The binder covers an acid-rich surface on a DUF2622 domain-containing protein from Enterobacteriaceae, taking in a helix, a stretch of strand and loop, and part of the C-terminal tail. It is an antibody Fv, numbered sequentially along each chain. Binder residues are marked heavy or light, and unmarked residues belong to the target. All structures and binding outcomes here are in silico predictions, not measurements.

Target: MAKFTVRVELHGAGDSHYDALYEAMAAEGFTKTITSVSGVVYDLPHGEYNYSSEESVGEVRTKVSAIADKIISNSVLVTRSSGRSWVGLDETDEE

Starting design: VH: QVQLQQPGAELVKPGASVKLSCKASGYLFIYGPMNWVKQRPGQGLEWIGNIYPKKLKTNYNEKFKRKATLTVDTSSSTAYMQLSSLTSDDSAVYYCVRDSHYYYSLSYWGQGTLVTVSA VL: DIVMTQAAPSVSVTPGESVSISCRSSKSLLKSNGNNRLYWFLQRPGQSPQLLIYRASNRASGVPDRFSGSGSGTAFTLRISRVEAEDVGVYYCLQLEQKPPTFGAGTKLELK

Modelled complex:
Amino acid sequence: MAKFTVRVELHGAGDSHYDALYEAMAAEGFTKTITSVSGVVYDLPHGEYNYSSEESVGEVRTKVSAIADKIISNSVLVTRSSGRSWVGLDETDEE
Amino acid sequence: QVQLQQPGAELVKPGASVKLSCKASGYLFIYGPMNWVKQRPGQGLEWIGNIYPKKLKTNYNEKFKRKATLTVDTSSSTAYMQLSSLTSDDSAVYYCVRDSHYYYSLSYWGQGTLVTVSA
Amino acid sequence: DIVMTQAAPSVSVTPGESVSISCRSSKSLLKSNGNNRLYWFLQRPGQSPQLLIYRASNRASGVPDRFSGSGSGTAFTLRISRVEAEDVGVYYCLQLEQKPPTFGAGTKLELK
Repeated sequence: MAKFTVRVELHGAGDSHYDALYEAMAAEGFTKTITSVSGVVYDLPHGEYNYSSEESVGEVRTKVSAIADKIISNSVLVTRSSGRSWVGLDETDEE
Repeated sequence: QVQLQQPGAELVKPGASVKLSCKASGYLFIYGPMNWVKQRPGQGLEWIGNIYPKKLKTNYNEKFKRKATLTVDTSSSTAYMQLSSLTSDDSAVYYCVRDSHYYYSLSYWGQGTLVTVSA
Repeated sequence: DIVMTQAAPSVSVTPGESVSISCRSSKSLLKSNGNNRLYWFLQRPGQSPQLLIYRASNRASGVPDRFSGSGSGTAFTLRISRVEAEDVGVYYCLQLEQKPPTFGAGTKLELK
């Protein structure tokens, strides 16, 4: 299982577009959260998602682009991650 | 677009119960909590509680724990709040409110249901 | 529970002038990451509350730049410059730092 960090920037978008993006991504198994090694769950920055699969980075990018294109004009970056580190994120109380 | 549809008014008798509905559309119902907020005429706002439809997890303000019961029907994308043992203090407007994932805050409000408790 | 205090129940302002509305919390709303879990809402007559400011100082989408939020910790201010008729209503602060979320009692803005 590879881990992916996904960044989606929606162009000319407001809050409702990003809310719709989150829900469409969640329906495809992407989460807006990341879990620390100690088990604490944090919210990623807006437009960033966590995903795990056996897919290639290109396949994940194609999937994400298809989701985002249904919402509004966008830019997508998918990174296959060997590690992630963060500061300044809020703990989530979502699942 | 997110829409939360609530009935405009309910007239009920003291001691009875009422079940308020909130029909959601324009988003994926199970991917966030539904909150309920009370506003008495000319007074401030009080958070009653919320329900997470996916796990059916509820969180209540202690003040309302014995007054309100939150449920959902995911097949109809509808949230419910039952208010029991009604008194004149329960006469208020009740809003259903959905969080915005973008603002991490109470951003999508229904138009509210005016509950009037009178003999 | 965190108590949110809006000391002024109402303010009157001449159209085109500026006004400030205060909100205090009984506990700090400041997180270690620098975010304050403080929000401002406007409820216009006959309408549901509308989010204006999130995390103390950030305008929500579509909110004019004449609205600004400031403050940190336990003391917060909403400033409205060049007040217009559409700004009439009740302004509430909300904290989301500690459950249960709690609102201030509101400050009604009226035009002279």

In the starting design, the first baseline, CDR-H1 and CDR-H3 meet the helix around D15, D19 and E23, while the light chain reaches G88 and D90.

Trial 1 makes light S32R, and this form is predicted to grip the target more tightly. The CDR-L1 serine has no stable partner, whereas arginine forms a salt bridge with E91. Its length and positive charge probably bring the acidic tail within reach. The substitution enters the baseline.

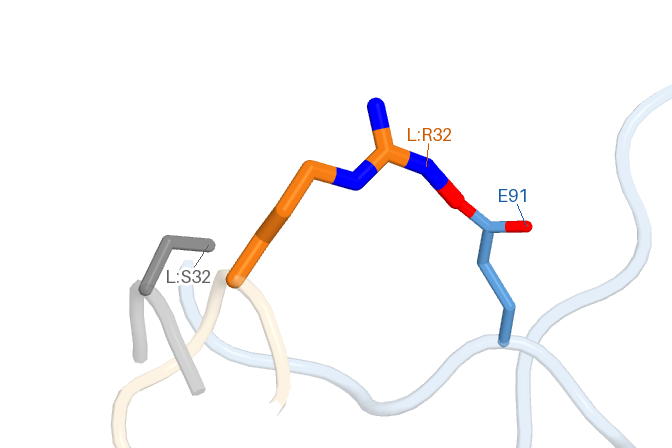
Light S32R is shown near E91, with the old side chain gray, the new one orange and target residues blue. Here and below, any dashes link polar atoms that lie close in one sampled model; the discussion ignores those that don't recur across predictions.

Trial 2 pairs heavy P33R with light N33S, and modelled binding improves. In CDR-H1, arginine replaces an unengaged proline, resting against E95 and hydrogen bonding to its backbone. The smaller light-chain serine keeps the D90 hydrogen bond but gives up L89 and the bond to the G88 backbone. Heavy R98 also gains a salt bridge with D19. Both substitutions carry forward, their separate effects unknown.

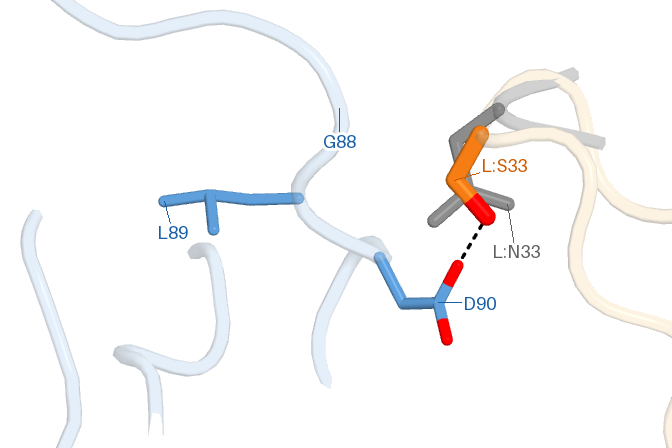
Light N33S is shown with G88, L89 and D90.

Should the binder carry heavy R98S, as in trial 3, its predicted affinity falls sharply. This CDR-H3 arginine bridges D19 and E23, and with serine no reliable bound arrangement emerges. A short, neutral side chain presumably cannot span the two acids or offset their charge. The baseline stands.

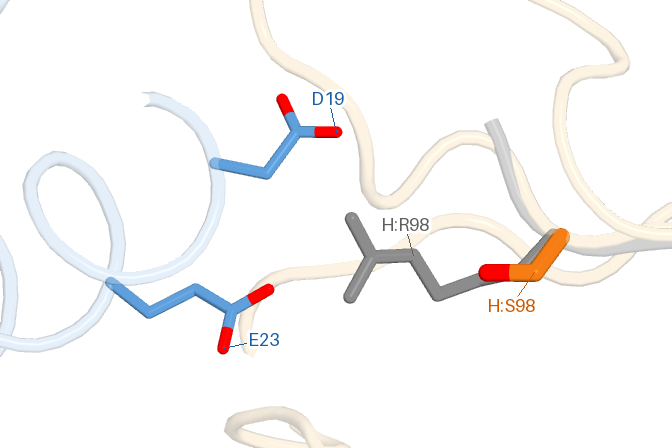
Heavy R98S is laid onto the earlier design's pose beside D19 and E23.

Following heavy Y102L in trial 4, the binder is expected to bind less tightly. Leucine keeps the CDR-H3 tyrosine's contacts with D15 and H46 and its backbone bond to D19, but loses Y18. Heavy Y31 also leaves E23, and heavy Y104 loses its hydrogen bond to K32. The broad aromatic ring seems to fit better, and tyrosine stays.

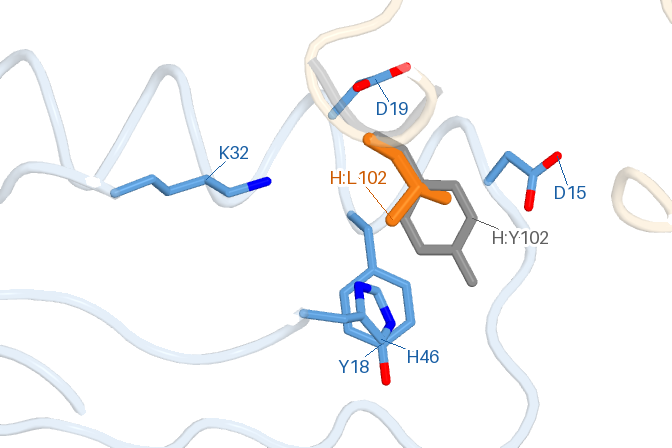
Heavy Y102L is shown among D15, Y18, D19, K32 and H46.

The heavy R98F form, in trial 5, has a much weaker predicted grip. Phenylalanine cannot make the salt bridges to D19 and E23, and the binder's placement becomes uncertain. Small and bulky neutral replacements both fare badly, which suggests that charge matters here. The baseline keeps arginine.

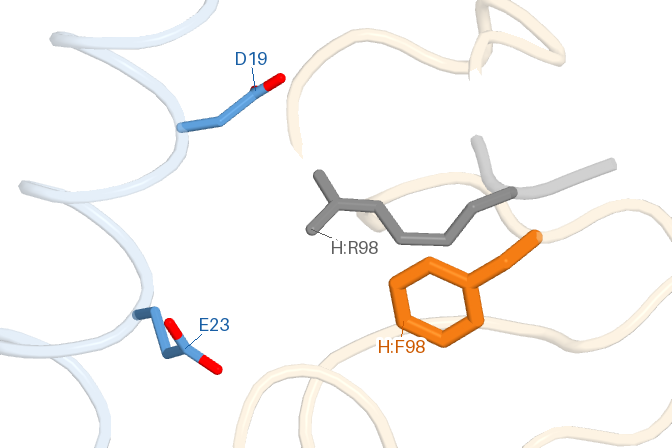
Heavy R98F is shown with D19 and E23.

Trial 6 combines heavy Y108R, light S33N and light S61W, and computed binding is impaired. The CDR-H3 arginine trades tyrosine's hydrogen bond and packing with D19 for a salt bridge to D15. Asparagine regains the G88 backbone bond, and the CDR-L2 tryptophan lies against A13, G14 and D15, where serine only grazes the surface. Meanwhile heavy H101 loses its hold on E23 and its packing against D19. These losses may outweigh the gains, and all three substitutions are dropped.

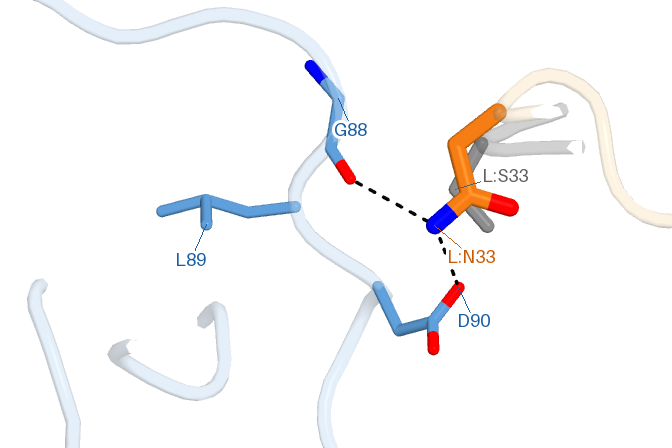
Light S33N is shown with G88, L89 and D90.

With heavy H101N, light A60L and light K99R in trial 7, predicted affinity falls steeply. In CDR-H3, asparagine retains Y22 and the backbone bond to D19, but loses histidine's packing against D19 and E23 and its E23 hydrogen bond. The CDR-L2 leucine newly touches D15, while the CDR-L3 arginine, like lysine, only brushes E94. Removing the histidine ring is a plausible cause, though other contacts shift too and no substitution is isolated. None is kept.

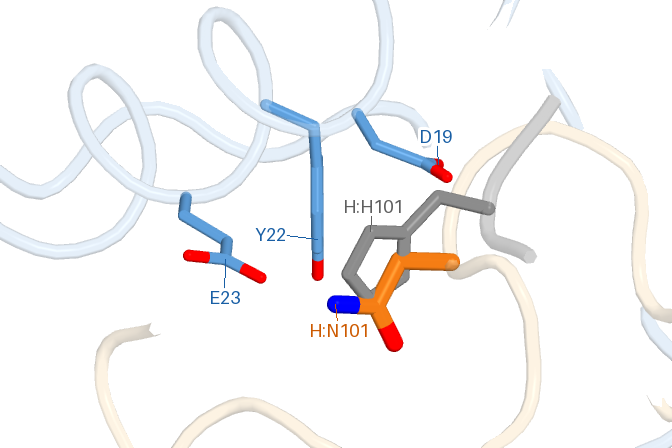
Heavy H101N is shown against D19, Y22 and E23.

After heavy Y103P in trial 8, the binder is predicted to hold less tightly. Proline still rests on D15 but lacks tyrosine's hydrogen bond to it. Among other shifts, heavy S100 loses its bond to D19 and heavy Y102 trades D15 for K32, so proline's rigid backbone may be distorting CDR-H3. The baseline is unchanged.

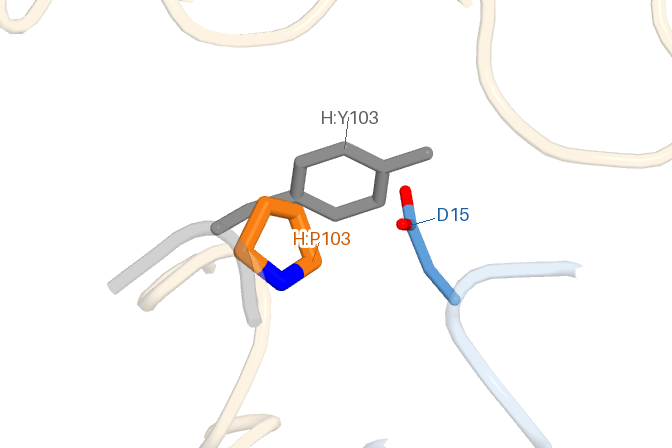
Heavy Y103P is shown beside D15.

In trial 9, the form with heavy Y27D and light S33N has a looser modelled grip. The CDR-H1 tyrosine lies against E23, and aspartate puts a like charge there instead. Heavy R98 loses both salt bridges, while the light-chain asparagine restores the G88 backbone bond. Repulsion at the helix is a likely explanation, although the two effects are not separated. Both substitutions are set aside.

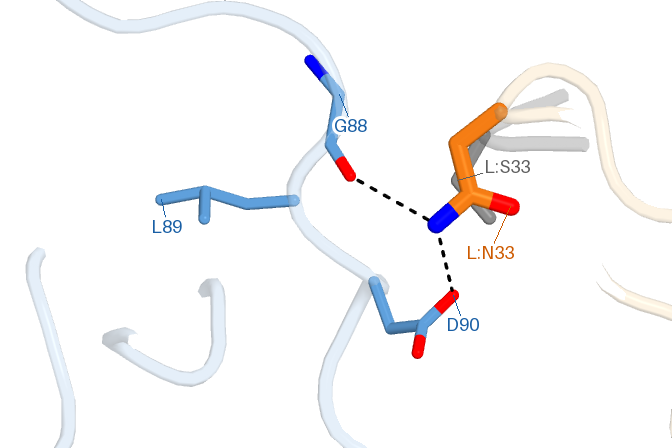
Light S33N is shown alongside G88, L89 and D90.

Under heavy Y108R and light S61P in trial 10, predicted binding is severely impaired. Arginine again exchanges D19 for D15, and the CDR-L2 proline only skims D15. Heavy H101 loses its E23 hydrogen bond and D19 packing, and heavy Y31 slips off E23. The cost could come from these losses or from proline constraining its loop. The baseline remains.

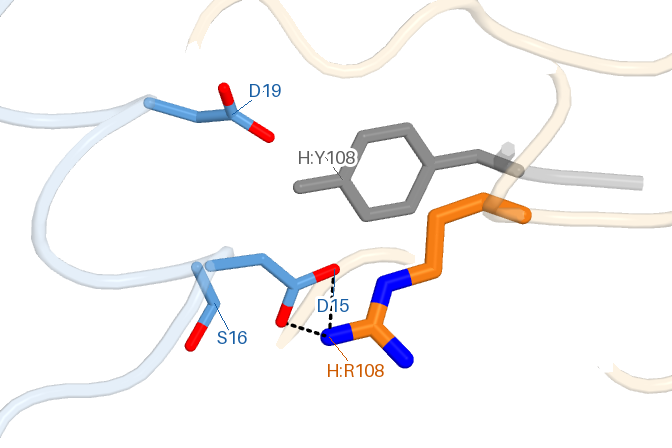
Heavy Y108R is shown with D15, S16 and D19.

If the binder carries heavy Y31G and heavy Y102G, as in trial 11, its computed affinity drops sharply. The first tyrosine covers E23, A26 and A27, and the second D15, Y18 and H46. With glycines, no dependable complex is found, probably because packing surface disappears and the loops loosen. Both tyrosines stay.

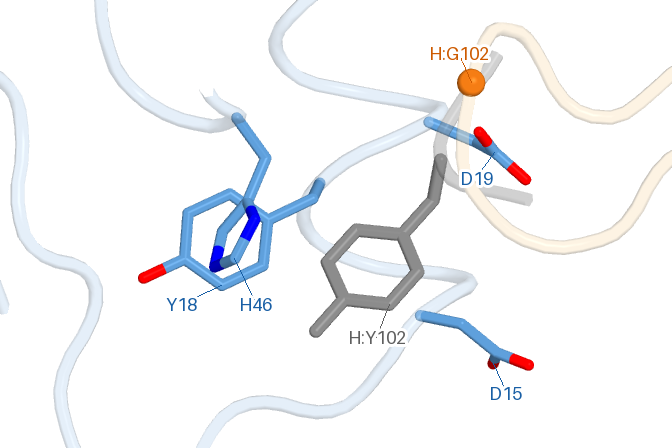
Heavy Y102G is laid onto the earlier design's pose among D15, Y18, D19 and H46.

Following heavy Y27W, heavy Y102R and heavy Y104D in trial 12, weaker binding is expected. Tryptophan loses the E23 contact, while arginine keeps Y18 and H46 and forms a salt bridge with D15. In CDR-H3, aspartate pairs with K32 but sits close to the like-charged D43, which tyrosine had rested against. Light K31 gains a bridge to D93, and heavy R98 loses its bridge to D19. The new ion pairs apparently do not repay the disruption, and the set is dropped.

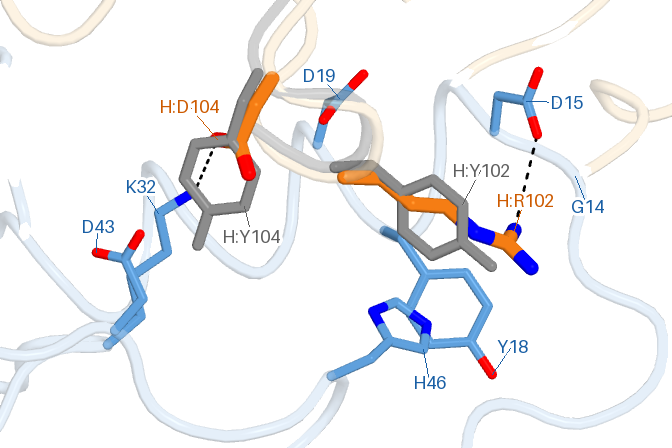
Heavy Y102R and heavy Y104D are shown with target residues including D15, Y18, K32, D43 and H46.

The heavy S100K form, in trial 13, is predicted to grip far less tightly. The CDR-H3 serine hydrogen bonds to D19, and the lysine variant cannot be placed on the target with confidence. Despite its complementary charge, lysine may simply be too long for this space. Serine is retained.

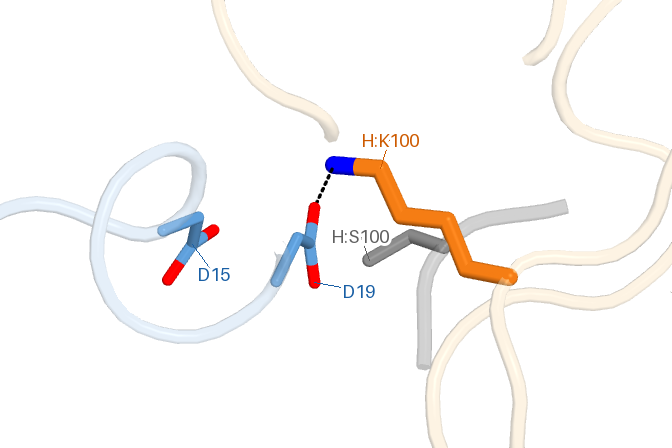
Heavy S100K is shown near D15 and D19.

Under light K31R in trial 14, modelled binding improves. The CDR-L1 lysine hardly meets D90, whereas arginine forms a salt bridge with D93 and a hydrogen bond to the E91 backbone. Heavy K57 and heavy N59 also gain bonds to the E95 backbone. Since charge is unchanged, the benefit probably lies in the guanidinium group's reach and multiple hydrogen bond donors. This becomes the baseline.

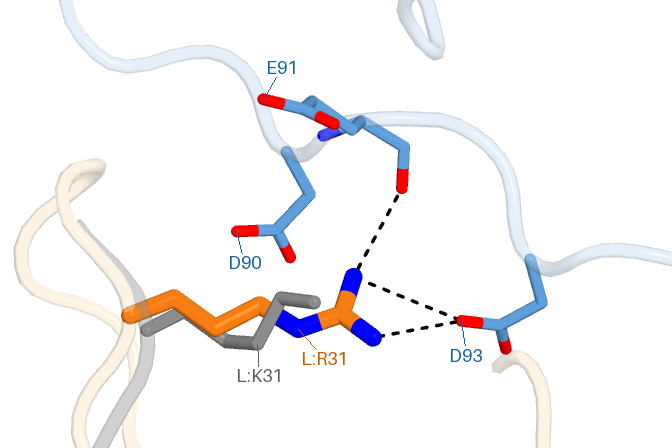
Light K31R is shown with D90, E91 and D93.

When the binder carries heavy Y104K, heavy Y108R and light K99R in trial 15, its predicted affinity rises. Lysine replaces tyrosine's contacts with K32 and D43 with a salt bridge to D43. Light R99 turns a marginal contact into an E94 salt bridge and bonds to the backbone of E94 and E95. Heavy R108 has no stable partner, and heavy H101 loses E23 and a backbone bond to K32. The new salt bridges plausibly outweigh these losses, but both arginines also appear in poorer variants, so credit stays with the combination. All three carry forward.

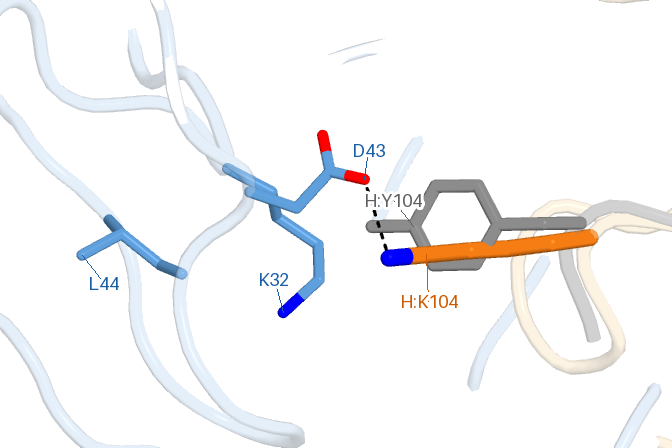
Heavy Y104K is shown with K32, D43 and L44.

Following heavy L28P in trial 16, the binder is expected to bind less tightly. Both residues pack against E23 from CDR-H1, but only leucine makes a backbone hydrogen bond to it. Proline has no amide hydrogen to donate, which likely explains the result. Leucine stays.

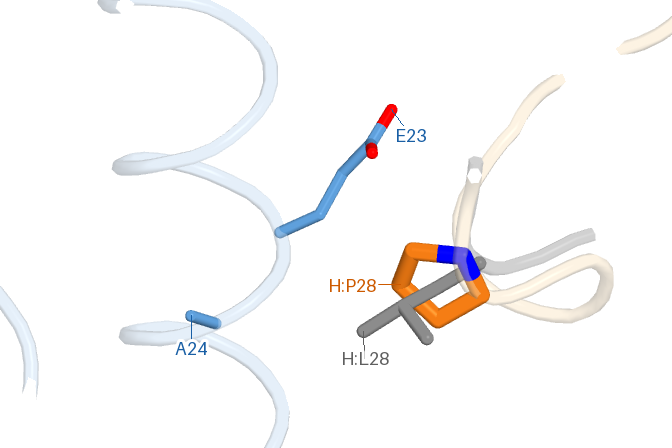
Heavy L28P is shown beside E23 and A24.

The best design is the baseline from trial 15, carrying heavy P33R, Y104K and Y108R and light K31R, S32R, N33S and K99R. Its predicted binding is far better than the starting design's, and its interface is confidently modelled.

Final design: VH: QVQLQQPGAELVKPGASVKLSCKASGYLFIYGRMNWVKQRPGQGLEWIGNIYPKKLKTNYNEKFKRKATLTVDTSSSTAYMQLSSLTSDDSAVYYCVRDSHYYKSLSRWGQGTLVTVSA VL: DIVMTQAAPSVSVTPGESVSISCRSSKSLLRRSGNNRLYWFLQRPGQSPQLLIYRASNRASGVPDRFSGSGSGTAFTLRISRVEAEDVGVYYCLQLEQRPPTFGAGTKLELK

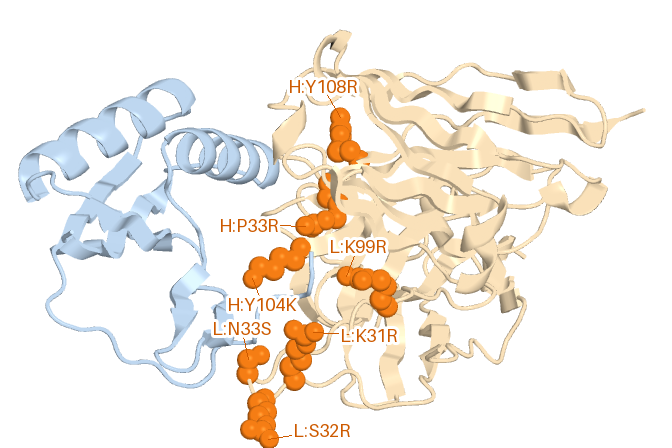
The final complex shows the target in pale blue and the binder in pale orange, with side chains that differ from the start as orange spheres.

At the helix, the predictions favor arginine at heavy 98 between D19 and E23, a small hydrogen bonding residue at heavy 100, and a backbone donor at heavy 28. They also favor rings for packing: tyrosine at heavy 102 and 103 and, on evidence from combined substitutions only, heavy Y27, heavy Y31 and heavy H101.

Beyond the helix, they favor long, positive side chains facing acids, most clearly arginine at light 31 and 32 along the tail. Heavy K104 against D43, light R99 against E94, heavy R33 and the small, polar light S33 against D90 are supported only in combination. Neither light R32 nor heavy R33 keeps a steady contact in the final complex, so their lasting roles are uncertain.

The predictions disfavor a neutral residue at heavy 98, lysine at heavy 100, proline at heavy 28 or 103, stripping away the packing rings and, more tentatively, placing acids beside E23 or D43. Added positive charge appears to help where it has room and leaves the main contacts with the helix in place.